The target was a transcriptional regulator from Burkholderiales.

Target sequence: MNGIQQAIKHFGSQSAIARVLGLSSYRVVQQWVRAGHVPPKYCPEIERLTDRKIKCEDLNASVDWAFVREYCCKNGKARGGK

Starting minibinder: MSVEERFERLFRRYAAEERRNGLEAAVRRHGPEFVRLMREVRAEGIRSSREQKEAFVDIQFYLASQ

Nothing was measured in the lab: every structure and outcome here came from computed predictions.

## Step 1: Positions 38, 57, 60 and 61

The binder mutations M38->A, V57->Q, Q60->N and F61->N were predicted to destabilize the complex severely, and no reliable pose emerged. In the template, the best design so far, M38 and V57 touched target F67, Q60 hydrogen-bonded to the target's D64 backbone, and F61 lay against target P40, K41, V63 and W65. Removing so much nonpolar surface plausibly hurt.

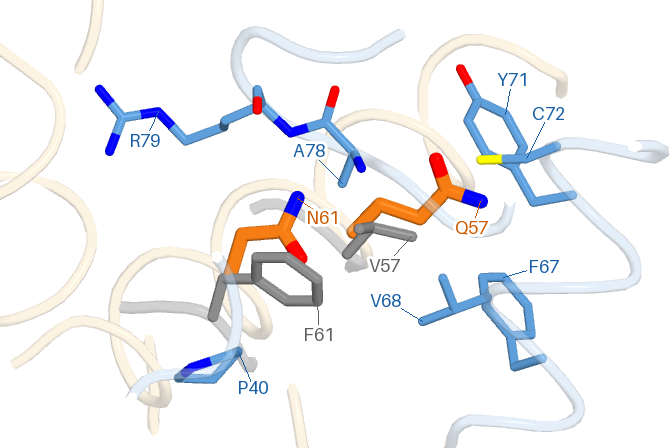
V57->Q and F61->N, overlaid on the template pose near target P40, F67 and Y71, with old side chains gray, new ones orange and target residues blue. Only one of the repeated predictions is pictured each time, with dashes for its possible hydrogen bonds; the text follows the consensus of the predictions, so the two can differ.

## Step 2: Positions 42, 53, 54 and 64

With R42->T, K53->R, E54->N and A64->E, predicted binding fell sharply. The binder could no longer be placed with confidence. Its A64 had rested on target P40, making backbone hydrogen bonds to target H37 and N60. Glutamate may be too bulky there, though any of the four could be responsible.

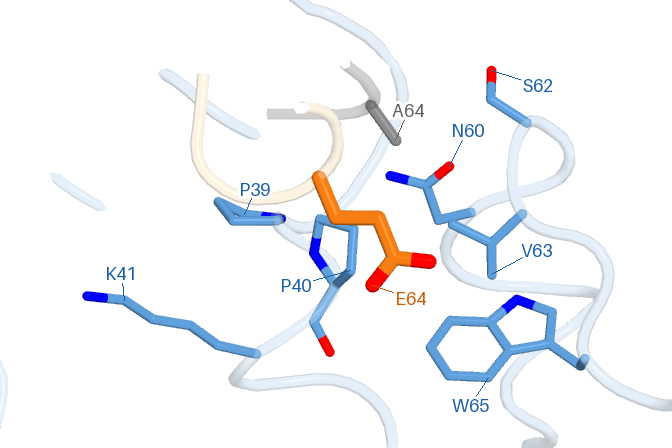
A64->E, overlaid on the template pose near target P40 and N60.

## Step 3: Positions 23, 38, 50 and 66

L23->M, M38->R, R50->K and Q66->H greatly reduced predicted binding, leaving the pose uncertain. Of the four original residues, only M38 had a substantial contact, with target F67. Putting a charge beside that ring was one possible cause.

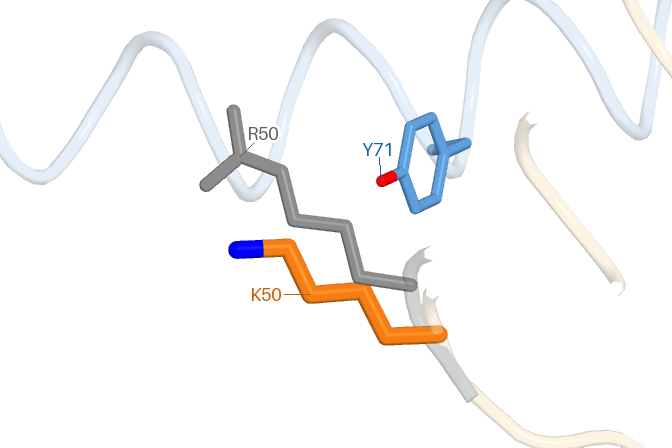
R50->K beside target Y71.

## Step 4: Position 53

On its own, K53->R was predicted to destabilize the complex. Arginine lay against target F67 and Y71 just as lysine had, and kept the positive charge, so the contacts did not explain the loss.

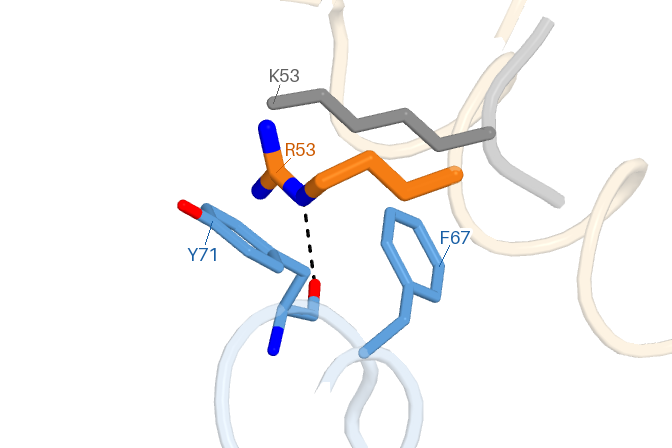
K53->R beside target F67 and Y71.

## Step 5: Positions 53, 54, 58 and 61

Combining K53->L, E54->F, D58->E and F61->L cut predicted binding heavily, and gave no trustworthy pose. Binder K53 and E54 had both touched target Y71. Making them hydrophobic while shrinking F61 did not help, although the individual effects could not be separated.

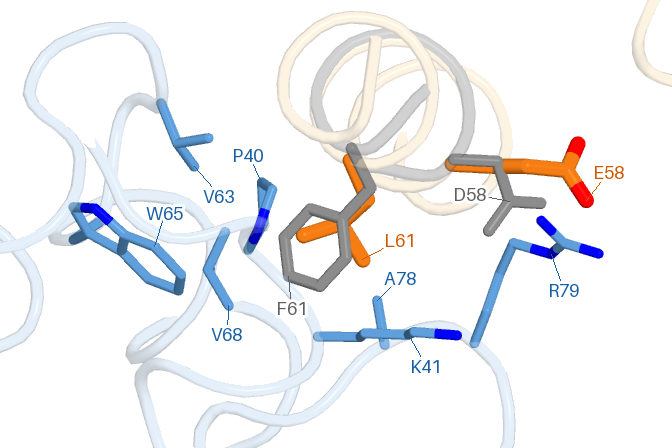
F61->L and D58->E, overlaid on the template pose near target P40, W65 and R79.

## Step 6: Positions 38, 53, 58 and 64

A large predicted destabilization followed M38->L, K53->R, D58->N and A64->P. No convincing arrangement of the chains remained. K53->R had already been unfavorable alone, and proline, lacking an amide hydrogen, may have distorted the helix end where binder A64 bonded to target H37 and N60.

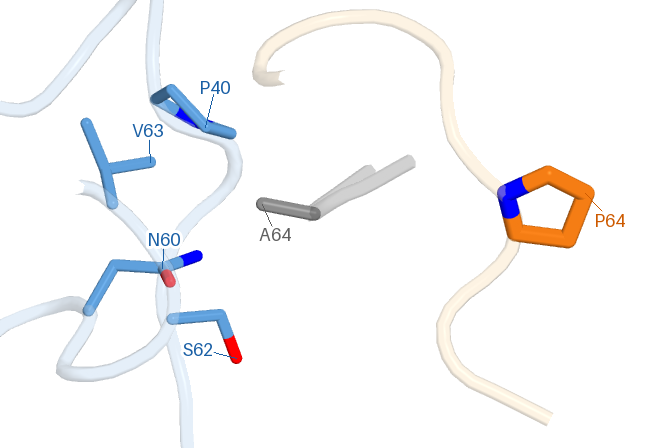
A64->P, overlaid on the template pose near target P40 and N60.

## Step 7: Positions 42, 56, 57 and 60

R42->K, F56->V, V57->R and Q60->E left predicted binding much weaker and the pose unresolved. Binder R42, F56 and V57 had all touched target F67. The set removed a ring, added a charge against a nonpolar patch, and put an acid near target D64, each a plausible cost.

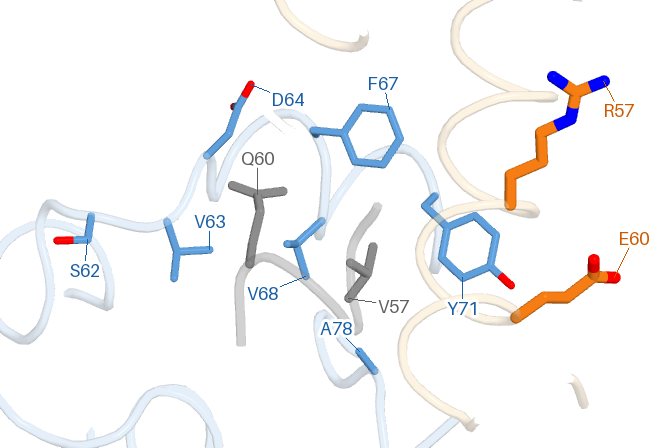
V57->R and Q60->E, overlaid on the template pose near target D64, F67 and V68.

## Step 8: Positions 23, 42, 56 and 64

For L23->F, R42->H, F56->L and A64->E, the prediction was again a far less stable complex, without a dependable pose. Two of the binder's contacts with target F67 were altered, and glutamate reappeared at binder position 64, as in step 2. Neither set isolated its effect.

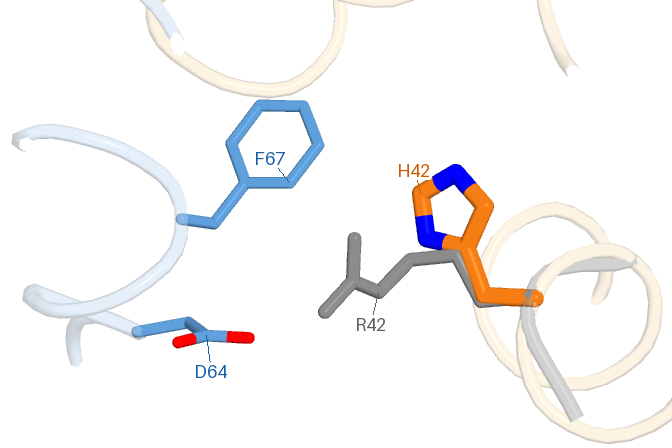
R42->H, overlaid on the template pose near target D64 and F67.

## Step 9: Position 56

The single mutation F56->I strongly reduced predicted binding. Isoleucine still touched target F67, but the binder's neighboring V57 lost its contacts with target V68 and Y71. Hydrophobicity alone was apparently insufficient: the flat phenyl ring may have helped seat this stretch of helix 3.

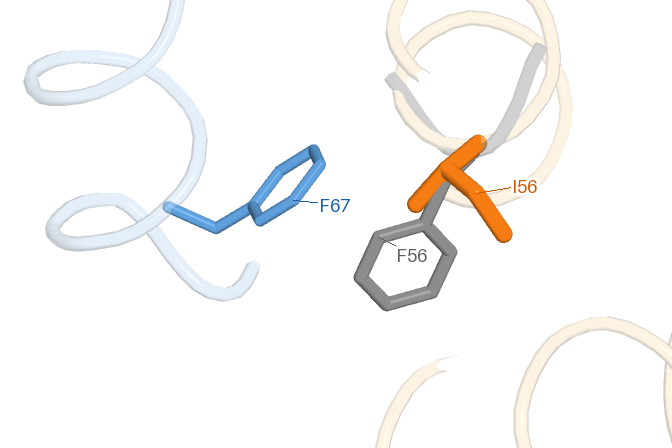
F56->I beside target F67.

## Step 10: Positions 54, 56, 61 and 64

Together, E54->Q, F56->L, F61->W and A64->F were predicted to destabilize the complex greatly. The binder's placement became uncertain. Its F61 and A64 had shared target P40, and enlarging both may have crowded that spot while position 56 lost its ring.

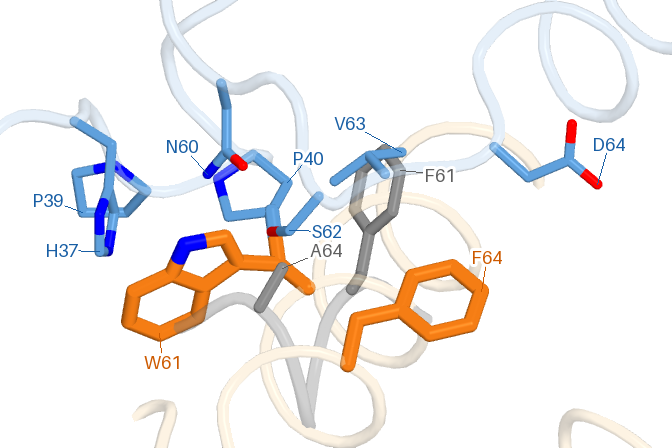
F61->W and A64->F near target H37, P40 and V63.

## Step 11: Position 60

Q60->R alone lowered predicted binding drastically, and no credible pose survived. Glutamine had hydrogen-bonded to the backbone of target D64. Arginine might seem a good partner for an aspartate, but a backbone bond depends on reach and geometry, which the longer side chain probably failed to match.

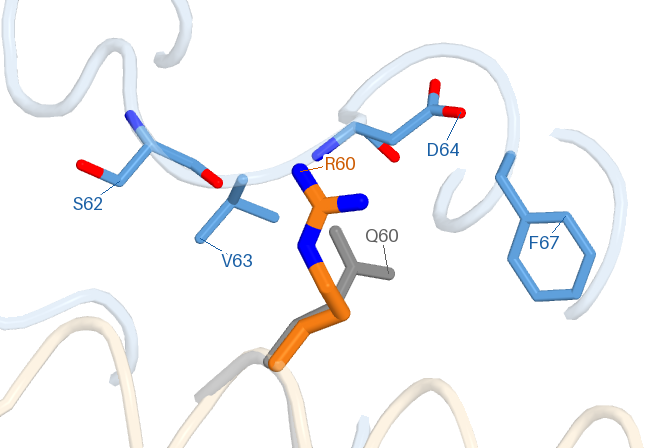
Q60->R, overlaid on the template pose near target V63 and D64.

## Step 12: Position 57

V57->I was predicted to stabilize the complex. Isoleucine kept valine's contacts with target F67, V68 and Y71, and binder E54 gained a hydrogen bond to Y71. One extra carbon probably filled this nonpolar patch more snugly. This design became the template.

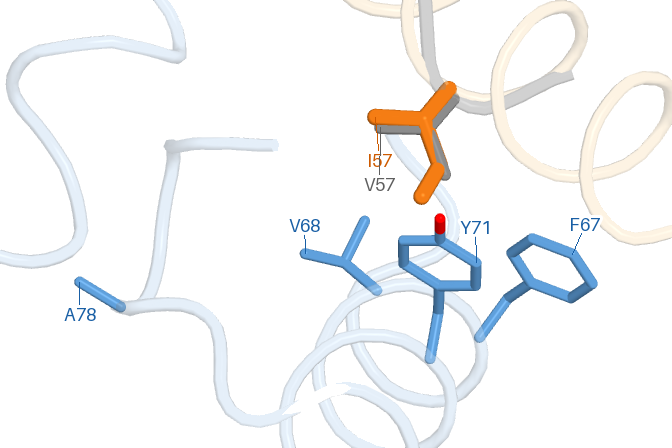
V57->I among target F67, V68 and Y71.

## Step 13: Positions 6, 30, 44 and 57

Predicted binding was reduced by R6->Q, H30->Y, E44->Q and I57->V. The first three positions had no lasting target contact. Valine lost target V68, which binder F61 now touched, and the bond from binder E54 to target Y71 disappeared. Mirroring step 12, this pointed to the reversion as the likely cause.

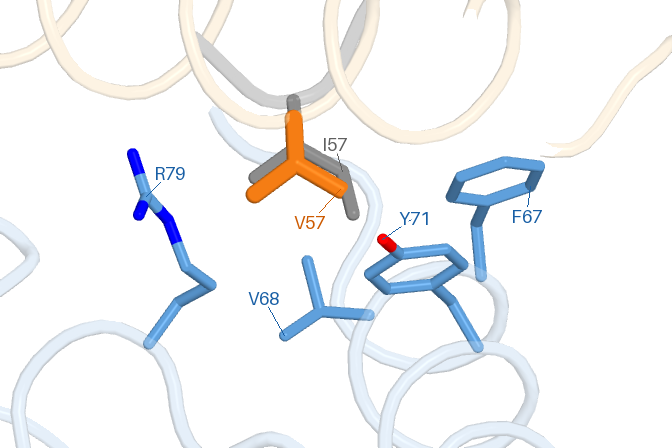
I57->V among target F67, V68 and Y71.

## Step 14: Positions 7, 57, 58 and 61

F7->L, I57->V, D58->A and F61->L brought a steep drop in predicted binding, with no reliable pose. Binder F7 and D58 had made no consistent target contact in this template. Giving up the isoleucine while shrinking F61, against target P40, V63 and W65, likely thinned two hydrophobic contacts at once.

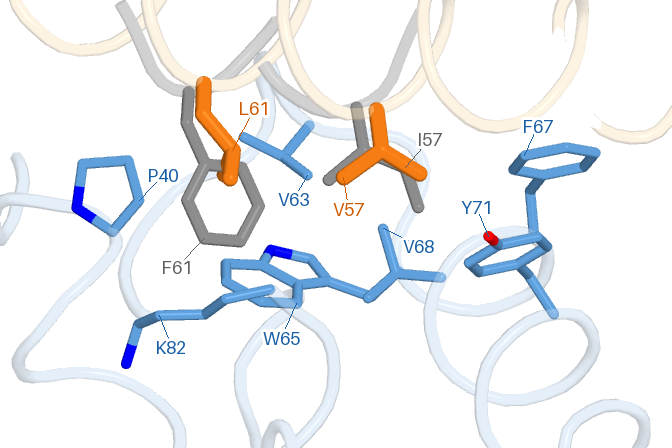
F61->L and I57->V near target P40, W65, F67 and Y71.

## Step 15: Position 56

With F56->W, the complex was predicted to be less stable. Tryptophan still met target F67 and gained no new partner. The contacts offered no clear explanation, though the double ring may have fitted less well than a single one.

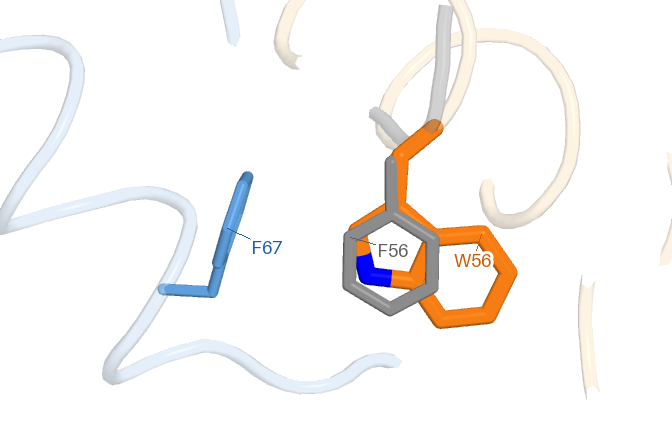
F56->W beside target F67.

## Step 16: Positions 42, 60, 65 and 66

R42->V, Q60->I, S65->L and Q66->S weakened predicted binding severely and left the pose in doubt. Binder S65 and Q66 had only grazed the target. More plausibly, valine could not reach target F67, or the missing bond to the target's D64 backbone mattered, since isoleucine's side chain cannot hydrogen-bond.

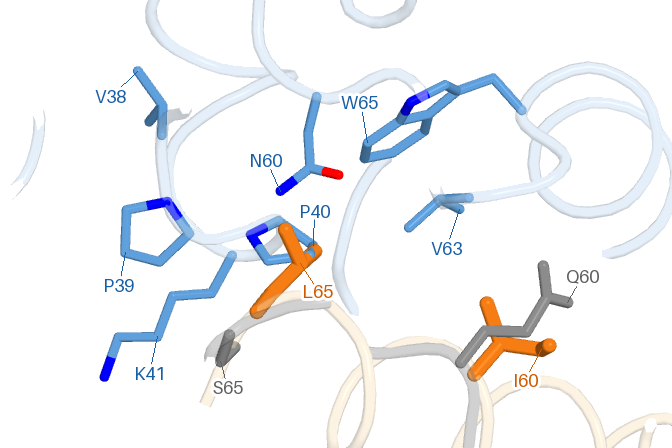
Q60->I and S65->L, overlaid on the template pose near target P40, V63 and W65.

## Step 17: Positions 27, 38, 42 and 56

V27->A, M38->F, R42->K and F56->Y improved predicted binding. Binder position 27 stayed off the interface, and the other three kept touching target F67. K42 added a salt bridge to target D64, Y56 packed against and hydrogen-bonded to that same aspartate, and binder R39 gained a hydrogen bond to the target's S62 backbone.

Giving D64 polar partners while keeping F67 covered probably helped, but no single mutation could be credited. All four were carried into the new template.

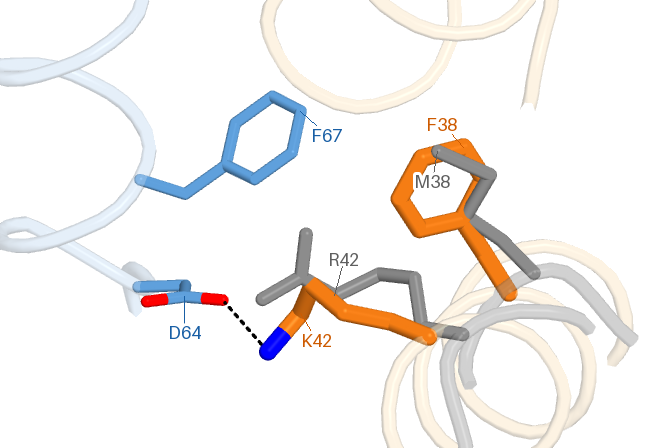
R42->K and M38->F beside target D64 and F67.

## Step 18: Positions 39, 56, 58 and 65

R39->H, Y56->H, D58->Q and S65->M were predicted to destabilize the complex markedly. Binder H39 lost the bond to target S62, and H56 kept target F67 but lost D64. Neutral Q58 gave up the salt bridges that D58 made in this template with target R79 and K82, while M65 remained peripheral.

Binder K42, F61 and A64 also lost contacts with target F67, K41 and H37, respectively, suggesting a general loosening.

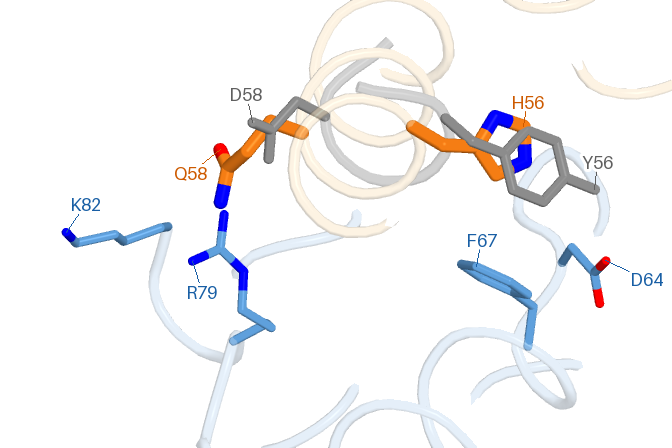
Y56->H and D58->Q near target D64, F67, R79 and K82.

## What this target wants

The best design came from step 17, carrying V27->A, M38->F, R42->K, F56->Y and V57->I. Its interface was confidently modelled, and predicted binding was improved over the start.

Final minibinder: MSVEERFERLFRRYAAEERRNGLEAAARRHGPEFVRLFREVKAEGIRSSREQKEAYIDIQFYLASQ

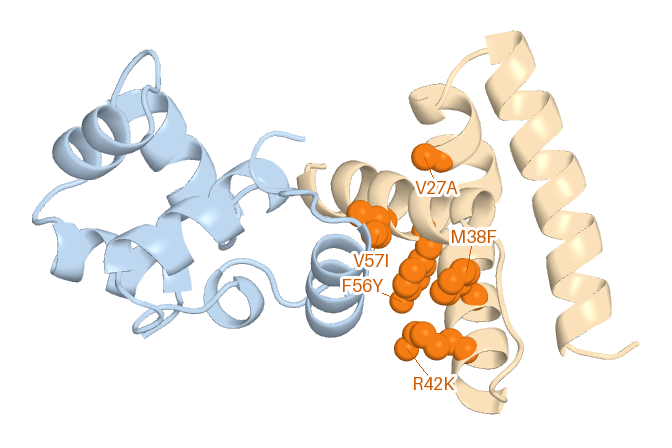
The final complex, with the target pale blue, the binder pale orange and side chains differing from the start as orange spheres.

The predictions favored covering target F67, V68 and Y71, mainly from the binder's helix 3. Isoleucine was preferred to valine at binder position 57, lysine to arginine at 53, and a six-membered aromatic ring at 56. Binder F38 added to the cover on F67, while F61 and the small A64 met the region around target P40.

Polar partners surrounded that core. Binder K42 and Y56 engaged the side chain of target D64, Q60 its backbone, and R39 the backbone of target S62. Binder R50 and E54 hydrogen-bonded to target Y71, and the acidic E54 and D58 paired with target K77, R79 and K82.

The clearest things to avoid, each predicted to hurt alone, were arginine at binder positions 53 or 60 and isoleucine or tryptophan at 56. Replacing binder F61 or A64 was always unfavorable too, but those changes came only in groups, so the case for keeping them was less direct.